Interviewer: This site is a helical surface rich in glutamate, aspartate and glutamine, side chains that are comfortable in water. A binder has to replace the water it displaces with polar partners while finding nonpolar surface to bury. The target is a DUF4404 domain-containing protein from Planctomycetota, and the binder is a nanobody.

Target sequence: MSHKELNEALEIVRRELSSNEQLDPTDVARLRSTMEQIETALQHQPQNSESLSENVTSAASSFEQSHPRLTETLGQIADMLQQMGI

Starting nanobody: QVQLVETGGGLVQPGGSLRLSCTASGFIFRFFSMNWVRQAPGKGLEWLSGISGIGTTTYYVDSVKGRFTISRDNAKNTLYLQMNSLQPDDTAVYFCARPSPVRFSLGSSFSYWGQGTQVTVSS

Structure prediction before any mutation:
Amino acid sequence: MSHKELNEALEIVRRELSSNEQLDPTDVARLRSTMEQIETALQHQPQNSESLSENVTSAASSFEQSHPRLTETLGQIADMLQQMGI
Amino acid sequence: QVQLVETGGGLVQPGGSLRLSCTASGFIFRFFSMNWVRQAPGKGLEWLSGISGIGTTTYYVDSVKGRFTISRDNAKNTLYLQMNSLQPDDTAVYFCARPSPVRFSLGSSFSYWGQGTQVTVSS
Repeated sequence: MSHKELNEALEIVRRELSSNEQLDPTDVARLRSTMEQIETALQHQPQNSESLSENVTSAASSFEQSHPRLTETLGQIADMLQQMGI
Repeated sequence: QVQLVETGGGLVQPGGSLRLSCTASGFIFRFFSMNWVRQAPGKGLEWLSGISGIGTTTYYVDSVKGRFTISRDNAKNTLYLQMNSLQPDDTAVYFCARPSPVRFSLGSSFSYWGQGTQVTVSS
């Protein structure tokens, strides 16, 4: 698995968050914070015990009823993070 | 580890029915759309049907519409394909598939697949 695929998925999510006015602002803020943590981890190789994959999964649950395509992209991100051990 | 396991194939006569199952593990099943594809002897892969993650929307290729029914049980992490009115042209290995992480890159974005289950329709 390459960081290229993960970065492409993150960019798709970022675009959706910027353009979709139907999203709950609190859910958006939580997801943006998680995405920033992922981007930082990719540059610094973090070793903390908190799972970014689990954080993405938790954030994605807020969208599973209303935004199935966003949920699927977030699930793919969670899988990639889990394969990377973060 | 994403893992998909297909079962339920077998030998049936023309006009017969089979129900295929696909058990998923290693990912949050309800987050993903799921698909059935098949590969007939000497042929490439053919997409047959898809279903949304929560199961509310289904899709079919025209050749199976009305004969095949896709469904899922998210509590059991299981995808199903009910196949009715089977004909010899339906003979193939059937796979369940999950979308890959890179949905726009065809060369590196293969869906996750199981090992497949053989369906043979012969008199």

How do they meet?

Designer: Every structure and binding outcome here is computed rather than measured. Numbering runs sequentially along each chain, without an antibody scheme. In the binder's CDR1 loop, Arg30 pairs with target Glu64, Phe31 and Phe32 lie against the helices, and Ser33 hydrogen-bonds to target Glu72. In CDR3, Arg98 pairs with target Asp79, and the following residues reach target Glu72, Gln76, Glu5 and Ile12.

Interviewer: In the first trial, is the F32W/S100L variant going to bind the target worse?

Designer: Yes, far worse, by prediction. Binder Phe32 rests on target Glu72, Gly75 and Gln76, and binder Ser100 has a backbone hydrogen bond with that glutamine. Both replacements are bulkier and may crowd this patch, but the variant has no reliable placement, and neither mutation can be singled out.

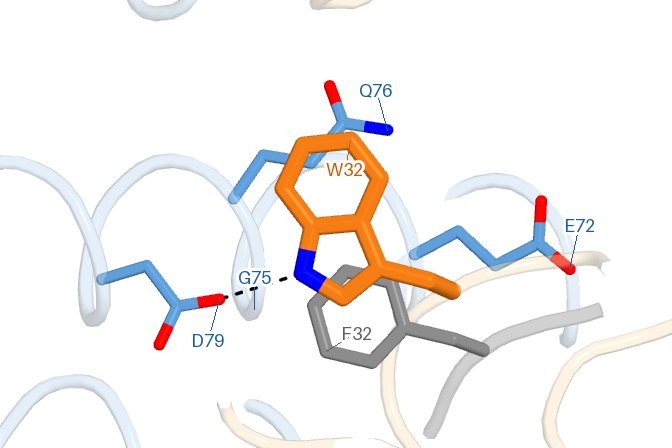
F32W beside target Glu72, Gly75, Gln76 and Asp79, with the old side chain gray, the new one orange and target residues blue. Each close-up shows one of several predicted models, with close polar atoms joined by dashes; only those that persist from model to model count as bonds in the text.

Interviewer: Is F104T a poorer binder than the running best?

Designer: No, it is predicted to be about equivalent, so the starting design stays. Binder Phe104 leans on target Ile12, whereas threonine only grazes target Glu5. Elsewhere, binder Phe31 gains target Ser61 and binder Pro99 loses target Glu72. The ring at 104 seems dispensable.

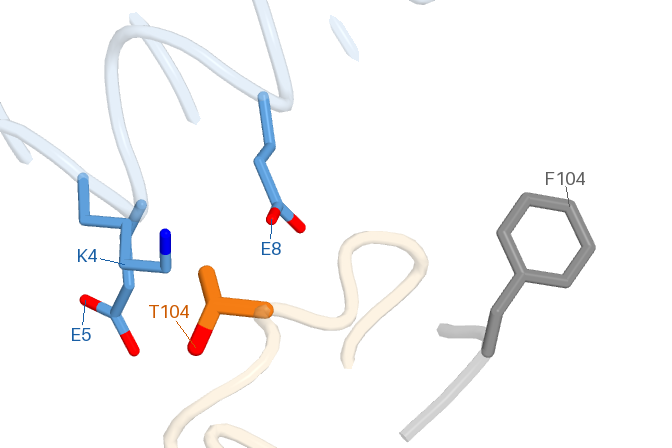
F104T near target Lys4, Glu5 and Glu8, with the old binder overlaid on the new pose.

Interviewer: I'm worried F31K/F32K/P101V might wreck binding. Should I be?

Designer: Yes, binding is predicted to worsen greatly, with no convincing complex. Binder Phe31 covers target Thr57, Ala60 and Thr71, while binder Phe32 and Pro101 both meet target Gln76. Flexible, charged lysines probably substitute poorly for flat rings, even on an acidic target, though this trial cannot separate the mutations.

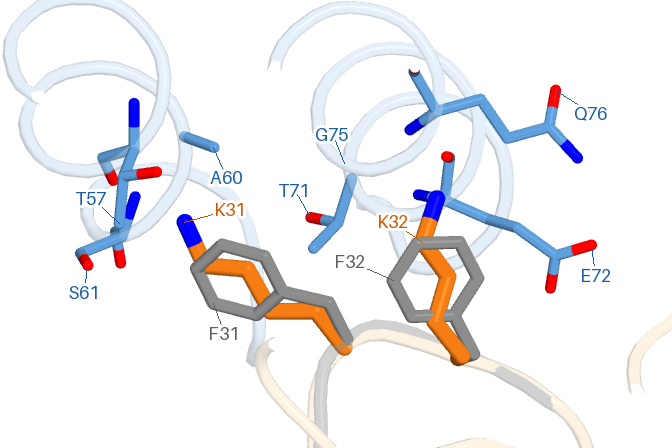
F31K/F32K overlaid on the earlier pose, near target Thr57, Ala60, Thr71, Glu72 and Gln76.

Interviewer: Could you check whether P101K/V102R/S108R gives the target a stronger partner?

Designer: No, a far weaker one is predicted. Binder Pro101 and Val102 sit against target Gln76 and Glu5 respectively, and binder Ser108 has no steady partner. The variant's contacts are uncertain, but added positive charge apparently cannot make up for losing compact side chains.

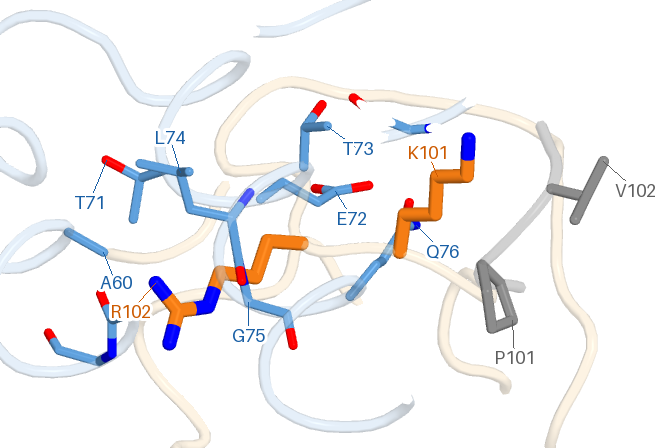
P101K/V102R overlaid on the earlier pose, with target residues including Ala9, Glu72, Thr73 and Gln76.

Interviewer: Does R98Y retain less affinity than the running best?

Designer: Yes, it retains less predicted affinity, and its placement becomes doubtful. Binder Arg98 forms a salt bridge with target Asp79. Neutral tyrosine cannot supply that charge, which likely explains the decline.

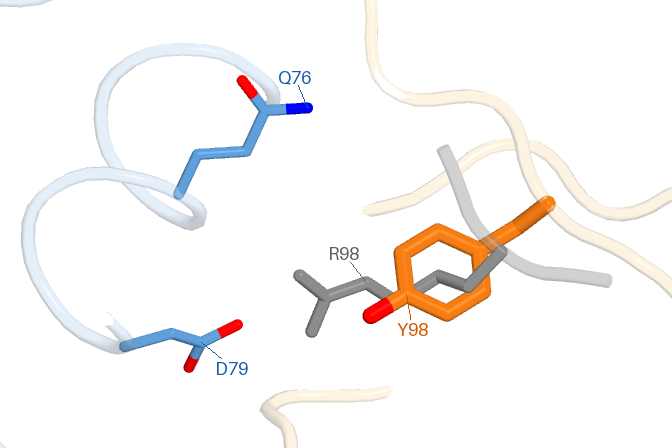
R98Y beside target Gln76 and Asp79.

Interviewer: Is L106I going to bind worse?

Designer: No, about equally in the prediction, and it is not kept. Neither isomer at this CDR3 position makes lasting contact with the target. Binder Pro99 slips off target Glu72, at no apparent cost.

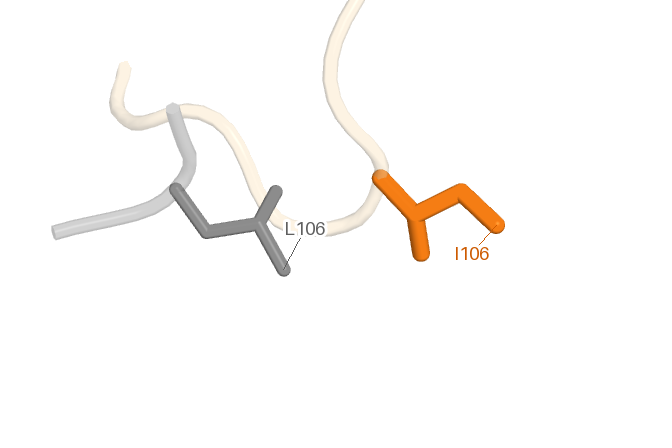
L106I with the old binder overlaid on the new pose and no target residue close enough to draw.

Interviewer: Is P101V alone a poorer binder than the running best?

Designer: No, it is a better predicted binder and becomes the running best. Proline meets only target Gln76; valine nestles against Glu72, Thr73 and Gln76 and makes a backbone hydrogen bond with Gln76. Valine's branched side chain and freer backbone, with the NH proline lacks, plausibly improve the fit. Binder Arg103 also gains a salt bridge to target Glu8, although binder Ser100 loses its backbone bond. This points to the lysines as the trouble in F31K/F32K/P101V.

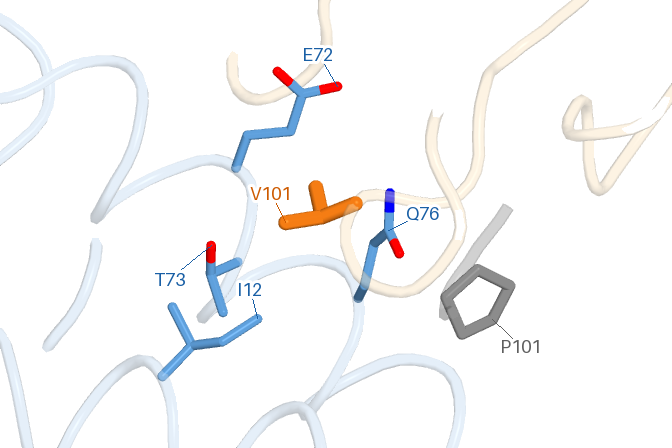
P101V near target Ile12, Glu72, Thr73 and Gln76, with the old binder overlaid on the new pose.

Interviewer: Should I worry that F32V/R98N/P99A might wreck binding?

Designer: Yes, predicted binding falls sharply, and no dependable arrangement emerges. The binder gives up its ring over target Gly75 and its charge opposite target Asp79. Binder Pro99, now making a backbone bond with target Gln76, becomes a more flexible alanine. Any of these could contribute.

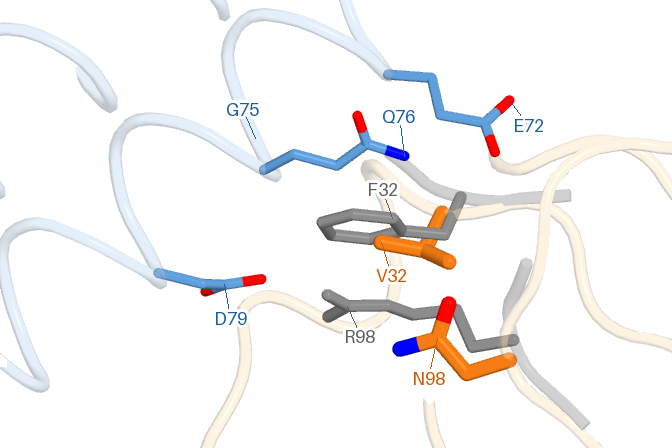
F32V/R98N beside target Glu72, Gly75, Gln76 and Asp79.

Interviewer: Does S33K give the target a stronger partner?

Designer: No, a much weaker one is expected. Binder Ser33 holds target Glu72 through backbone and side-chain hydrogen bonds. Lysine could in principle pair with glutamate, but the variant cannot be placed confidently. It is probably too long for a spot where a small hydroxyl already reaches.

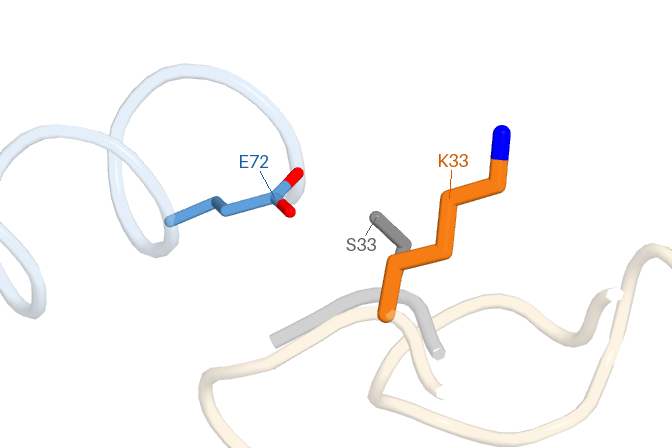
S33K beside target Glu72.

Interviewer: Does I28T/S100N retain less affinity?

Designer: No, it is predicted to hold more, and both mutations join P101V in the running best. Binder Asn100 hydrogen-bonds to target Gln76, which serine by now only brushes; the longer amide may reach better. Binder Thr28 skims target Thr57 and Asp79, where isoleucine sat firmly on Thr57. The gain comes despite losing the binder's Arg103 salt bridge and its Tyr112 bond to target Gln83, and neither mutation can take sole credit.

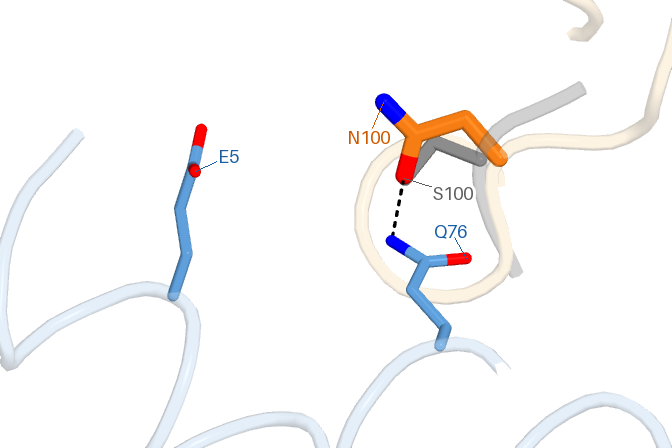
S100N near target Glu5 and Gln76.

Interviewer: Is R98K/P99A/V102L going to bind worse?

Designer: Yes, far worse, as modelled. Binder Lys98 keeps the salt bridge to target Asp79 but lacks arginine's current hydrogen bond to target Gln76. Binder Val102 fits against target Glu5, Glu8 and Ala9, whereas leucine only glances off target Ile12. Binder position 99 stays marginal. Shape seems to matter even when charge and hydrophobicity are conserved, though the blame cannot be divided.

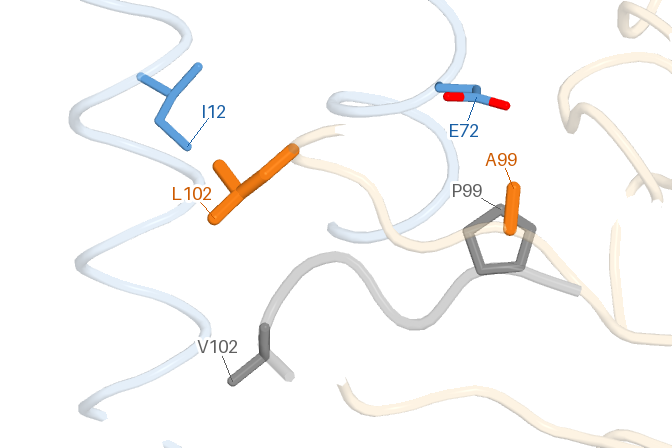
P99A/V102L near target Ile12 and Glu72, with the old binder overlaid on the new pose.

Interviewer: Is F27L/F32I a poorer binder than the running best?

Designer: Yes, a far poorer one by prediction, with no trustworthy pose. Binder Phe27 hardly reaches target Asp79, so I suspect the loss of binder Phe32 more. Target Gly75, lacking a side chain, leaves a shallow space that a flat ring may fill better than branched isoleucine.

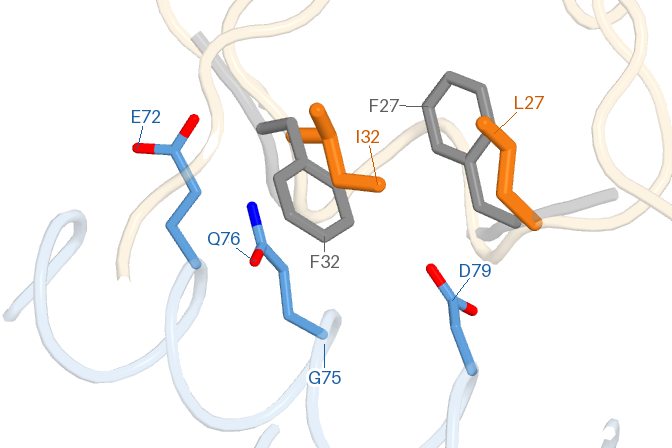
F27L/F32I beside target Glu72, Gly75, Gln76 and Asp79.

Interviewer: I'm worried F27Y might spoil binding. Should I be?

Designer: No, it seems to leave predicted binding alone, and it is not carried forward. Either ring just grazes target Asp79, and the added hydroxyl finds no new bond.

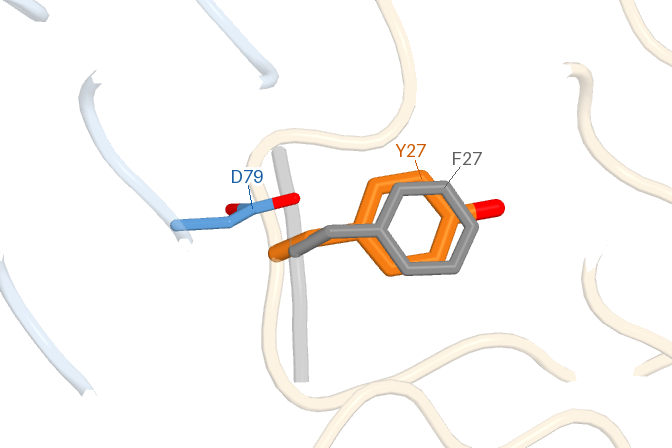
F27Y beside target Asp79.

Interviewer: Could you check whether F32Y/V102P makes a stronger partner?

Designer: No, the prediction is a far weaker one, with unresolved contacts. Tyrosine adds a hydroxyl that may not fit where binder Phe32 lies along the helix. Proline may bend CDR3 where binder Val102 meets target Glu5, Glu8 and Ala9. Either could be responsible.

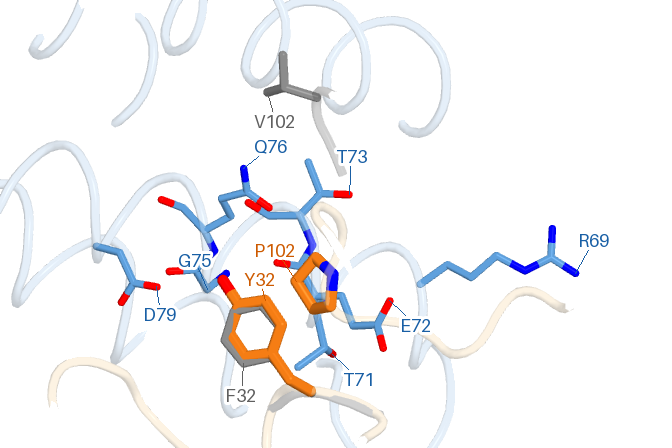
F32Y/V102P overlaid on the earlier pose, with target residues including Arg69, Glu72, Gly75 and Gln76.

Interviewer: Does F32N/N100W retain less affinity than the running best?

Designer: Yes, its computed affinity is lower. Binder Asn32 hydrogen-bonds to target Gln76 but gives up the ring's broad contact. Binder Trp100 leans on target Glu5 and forfeits asparagine's bond to Gln76. New packing elsewhere, including binder Arg30 and Phe31 against target Glu64, apparently does not repay the exchange.

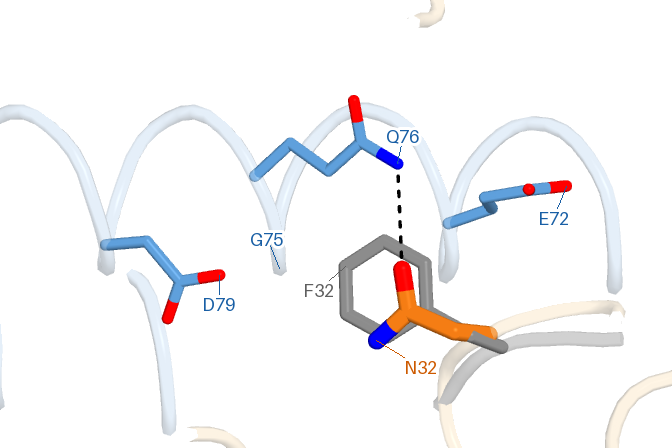
F32N beside target Glu72, Gly75, Gln76 and Asp79.

Interviewer: Is F27D going to bind worse?

Designer: No, about equally by prediction, so the running best stands. Binder Asp27 loses the ring's faint contact with target Asp79, while binder Val2 and Thr28 close in on that residue, Thr28 with a hydrogen bond. Binder Phe31 loses target Ser61. Position 27 appears peripheral enough to tolerate even a negative charge.

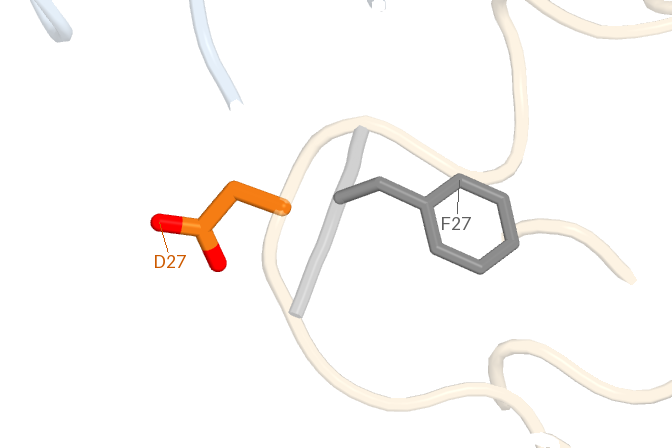
F27D with the old binder overlaid on the new pose and no target residue near enough to show.

Interviewer: Is F27H/P99R/S105D a poorer binder?

Designer: No, it is predicted to be better, and becomes the running best. The mutated residues' own contacts do not explain why: His27 brushes target Asp79, Arg99 brushes target Gln76, and Asp105 has no stable partner, much like their predecessors. However, binder Arg30 regains packing against target Glu64, and binder Asn100 adds a hydrogen bond to target Glu5. The loops may settle differently, but no single mutation earns the credit.

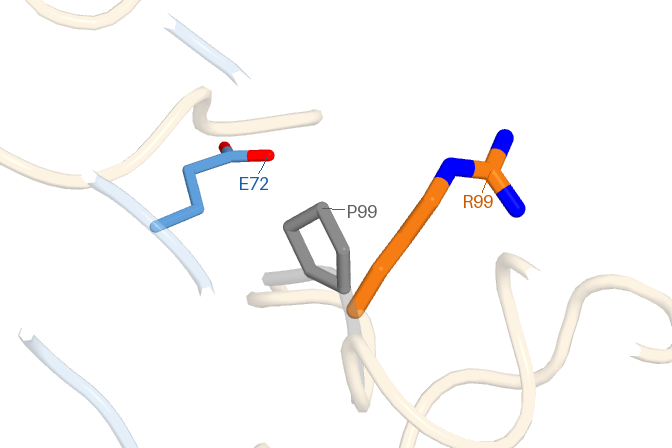
P99R near target Glu72.

Interviewer: Should I be worried about G26A/F32D/R98E?

Designer: Yes, binding is predicted to worsen severely, leaving no credible pose. Acids replace the binder's ring beside target Glu72 and its arginine opposite target Asp79, so repulsion probably compounds the lost contacts. Binder Gly26 only skirts target Asp79 and Gln82, and alanine's share is unknown.

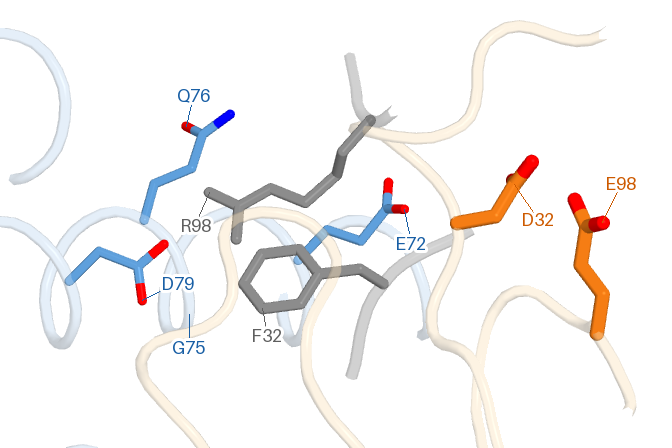
F32D/R98E beside target Glu72, Gly75, Gln76 and Asp79.

Interviewer: Would T28A/R30T/R103N give the target a stronger partner?

Designer: No, a far weaker one is predicted, without a settled placement. Binder Arg30 now hydrogen-bonds to target Ser61 and forms a salt bridge with target Glu64, a combination that short, neutral threonine cannot reproduce. Binder Thr28 and Arg103 touch the target only lightly, so R30T is the likeliest cause, though it is not isolated.

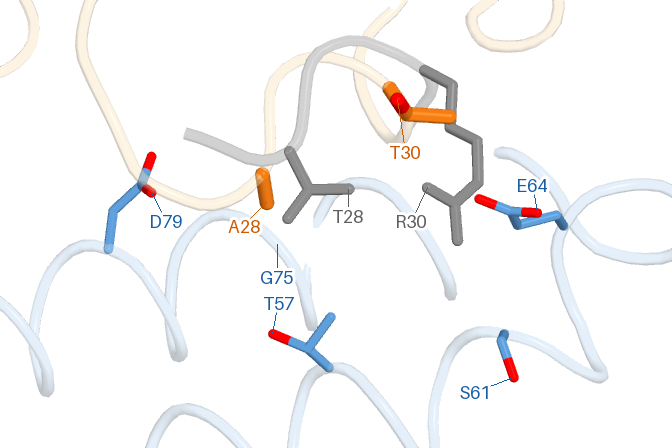
T28A/R30T with target Thr57, Ser61, Glu64, Gly75 and Asp79.

Interviewer: Which design is best overall?

Designer: The one carrying F27H/I28T/P99R/S100N/P101V/S105D. It is predicted to bind far better than the start, with moderate confidence in the modelled interface.

Final sequence: QVQLVETGGGLVQPGGSLRLSCTASGHTFRFFSMNWVRQAPGKGLEWLSGISGIGTTTYYVDSVKGRFTISRDNAKNTLYLQMNSLQPDDTAVYFCARRNVVRFDLGSSFSYWGQGTQVTVSS

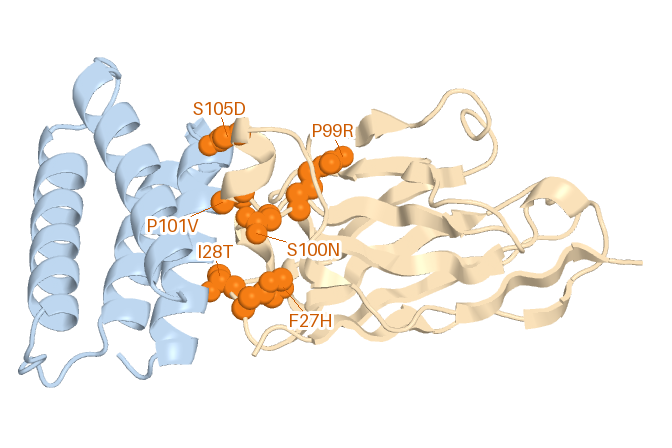
The whole final complex, with the target pale blue, the binder pale orange and side chains that differ from the start as orange spheres.

Interviewer: What does this target want from a binder?

Designer: The predictions favor flat rings over its small helical residues: binder Phe31 across target Thr57, Ala60, Ser61 and Thr71, and binder Phe32 across target Glu72, Gly75 and Gln76. They also favor well-placed partners for its acids, with binder Arg30 at target Glu64, Arg98 at target Asp79, and little Ser33 at target Glu72.

Along CDR3, they favor compact residues: Asn100 linking target Glu5 and Gln76, Val101 against target Glu72, Thr73 and Gln76, and Val102 against target Glu5, Glu8 and Ala9. Binder positions 27, 104 and 106 tolerate the substitutions tried.

Avoid lysine at binder position 33, removing the binder's salt-bridging arginines, or adding positive charge merely because the target is acidic. Every variant replacing binder Phe32 or Val102 also has poorer predicted binding, although always alongside other mutations, so the predictions favor keeping both.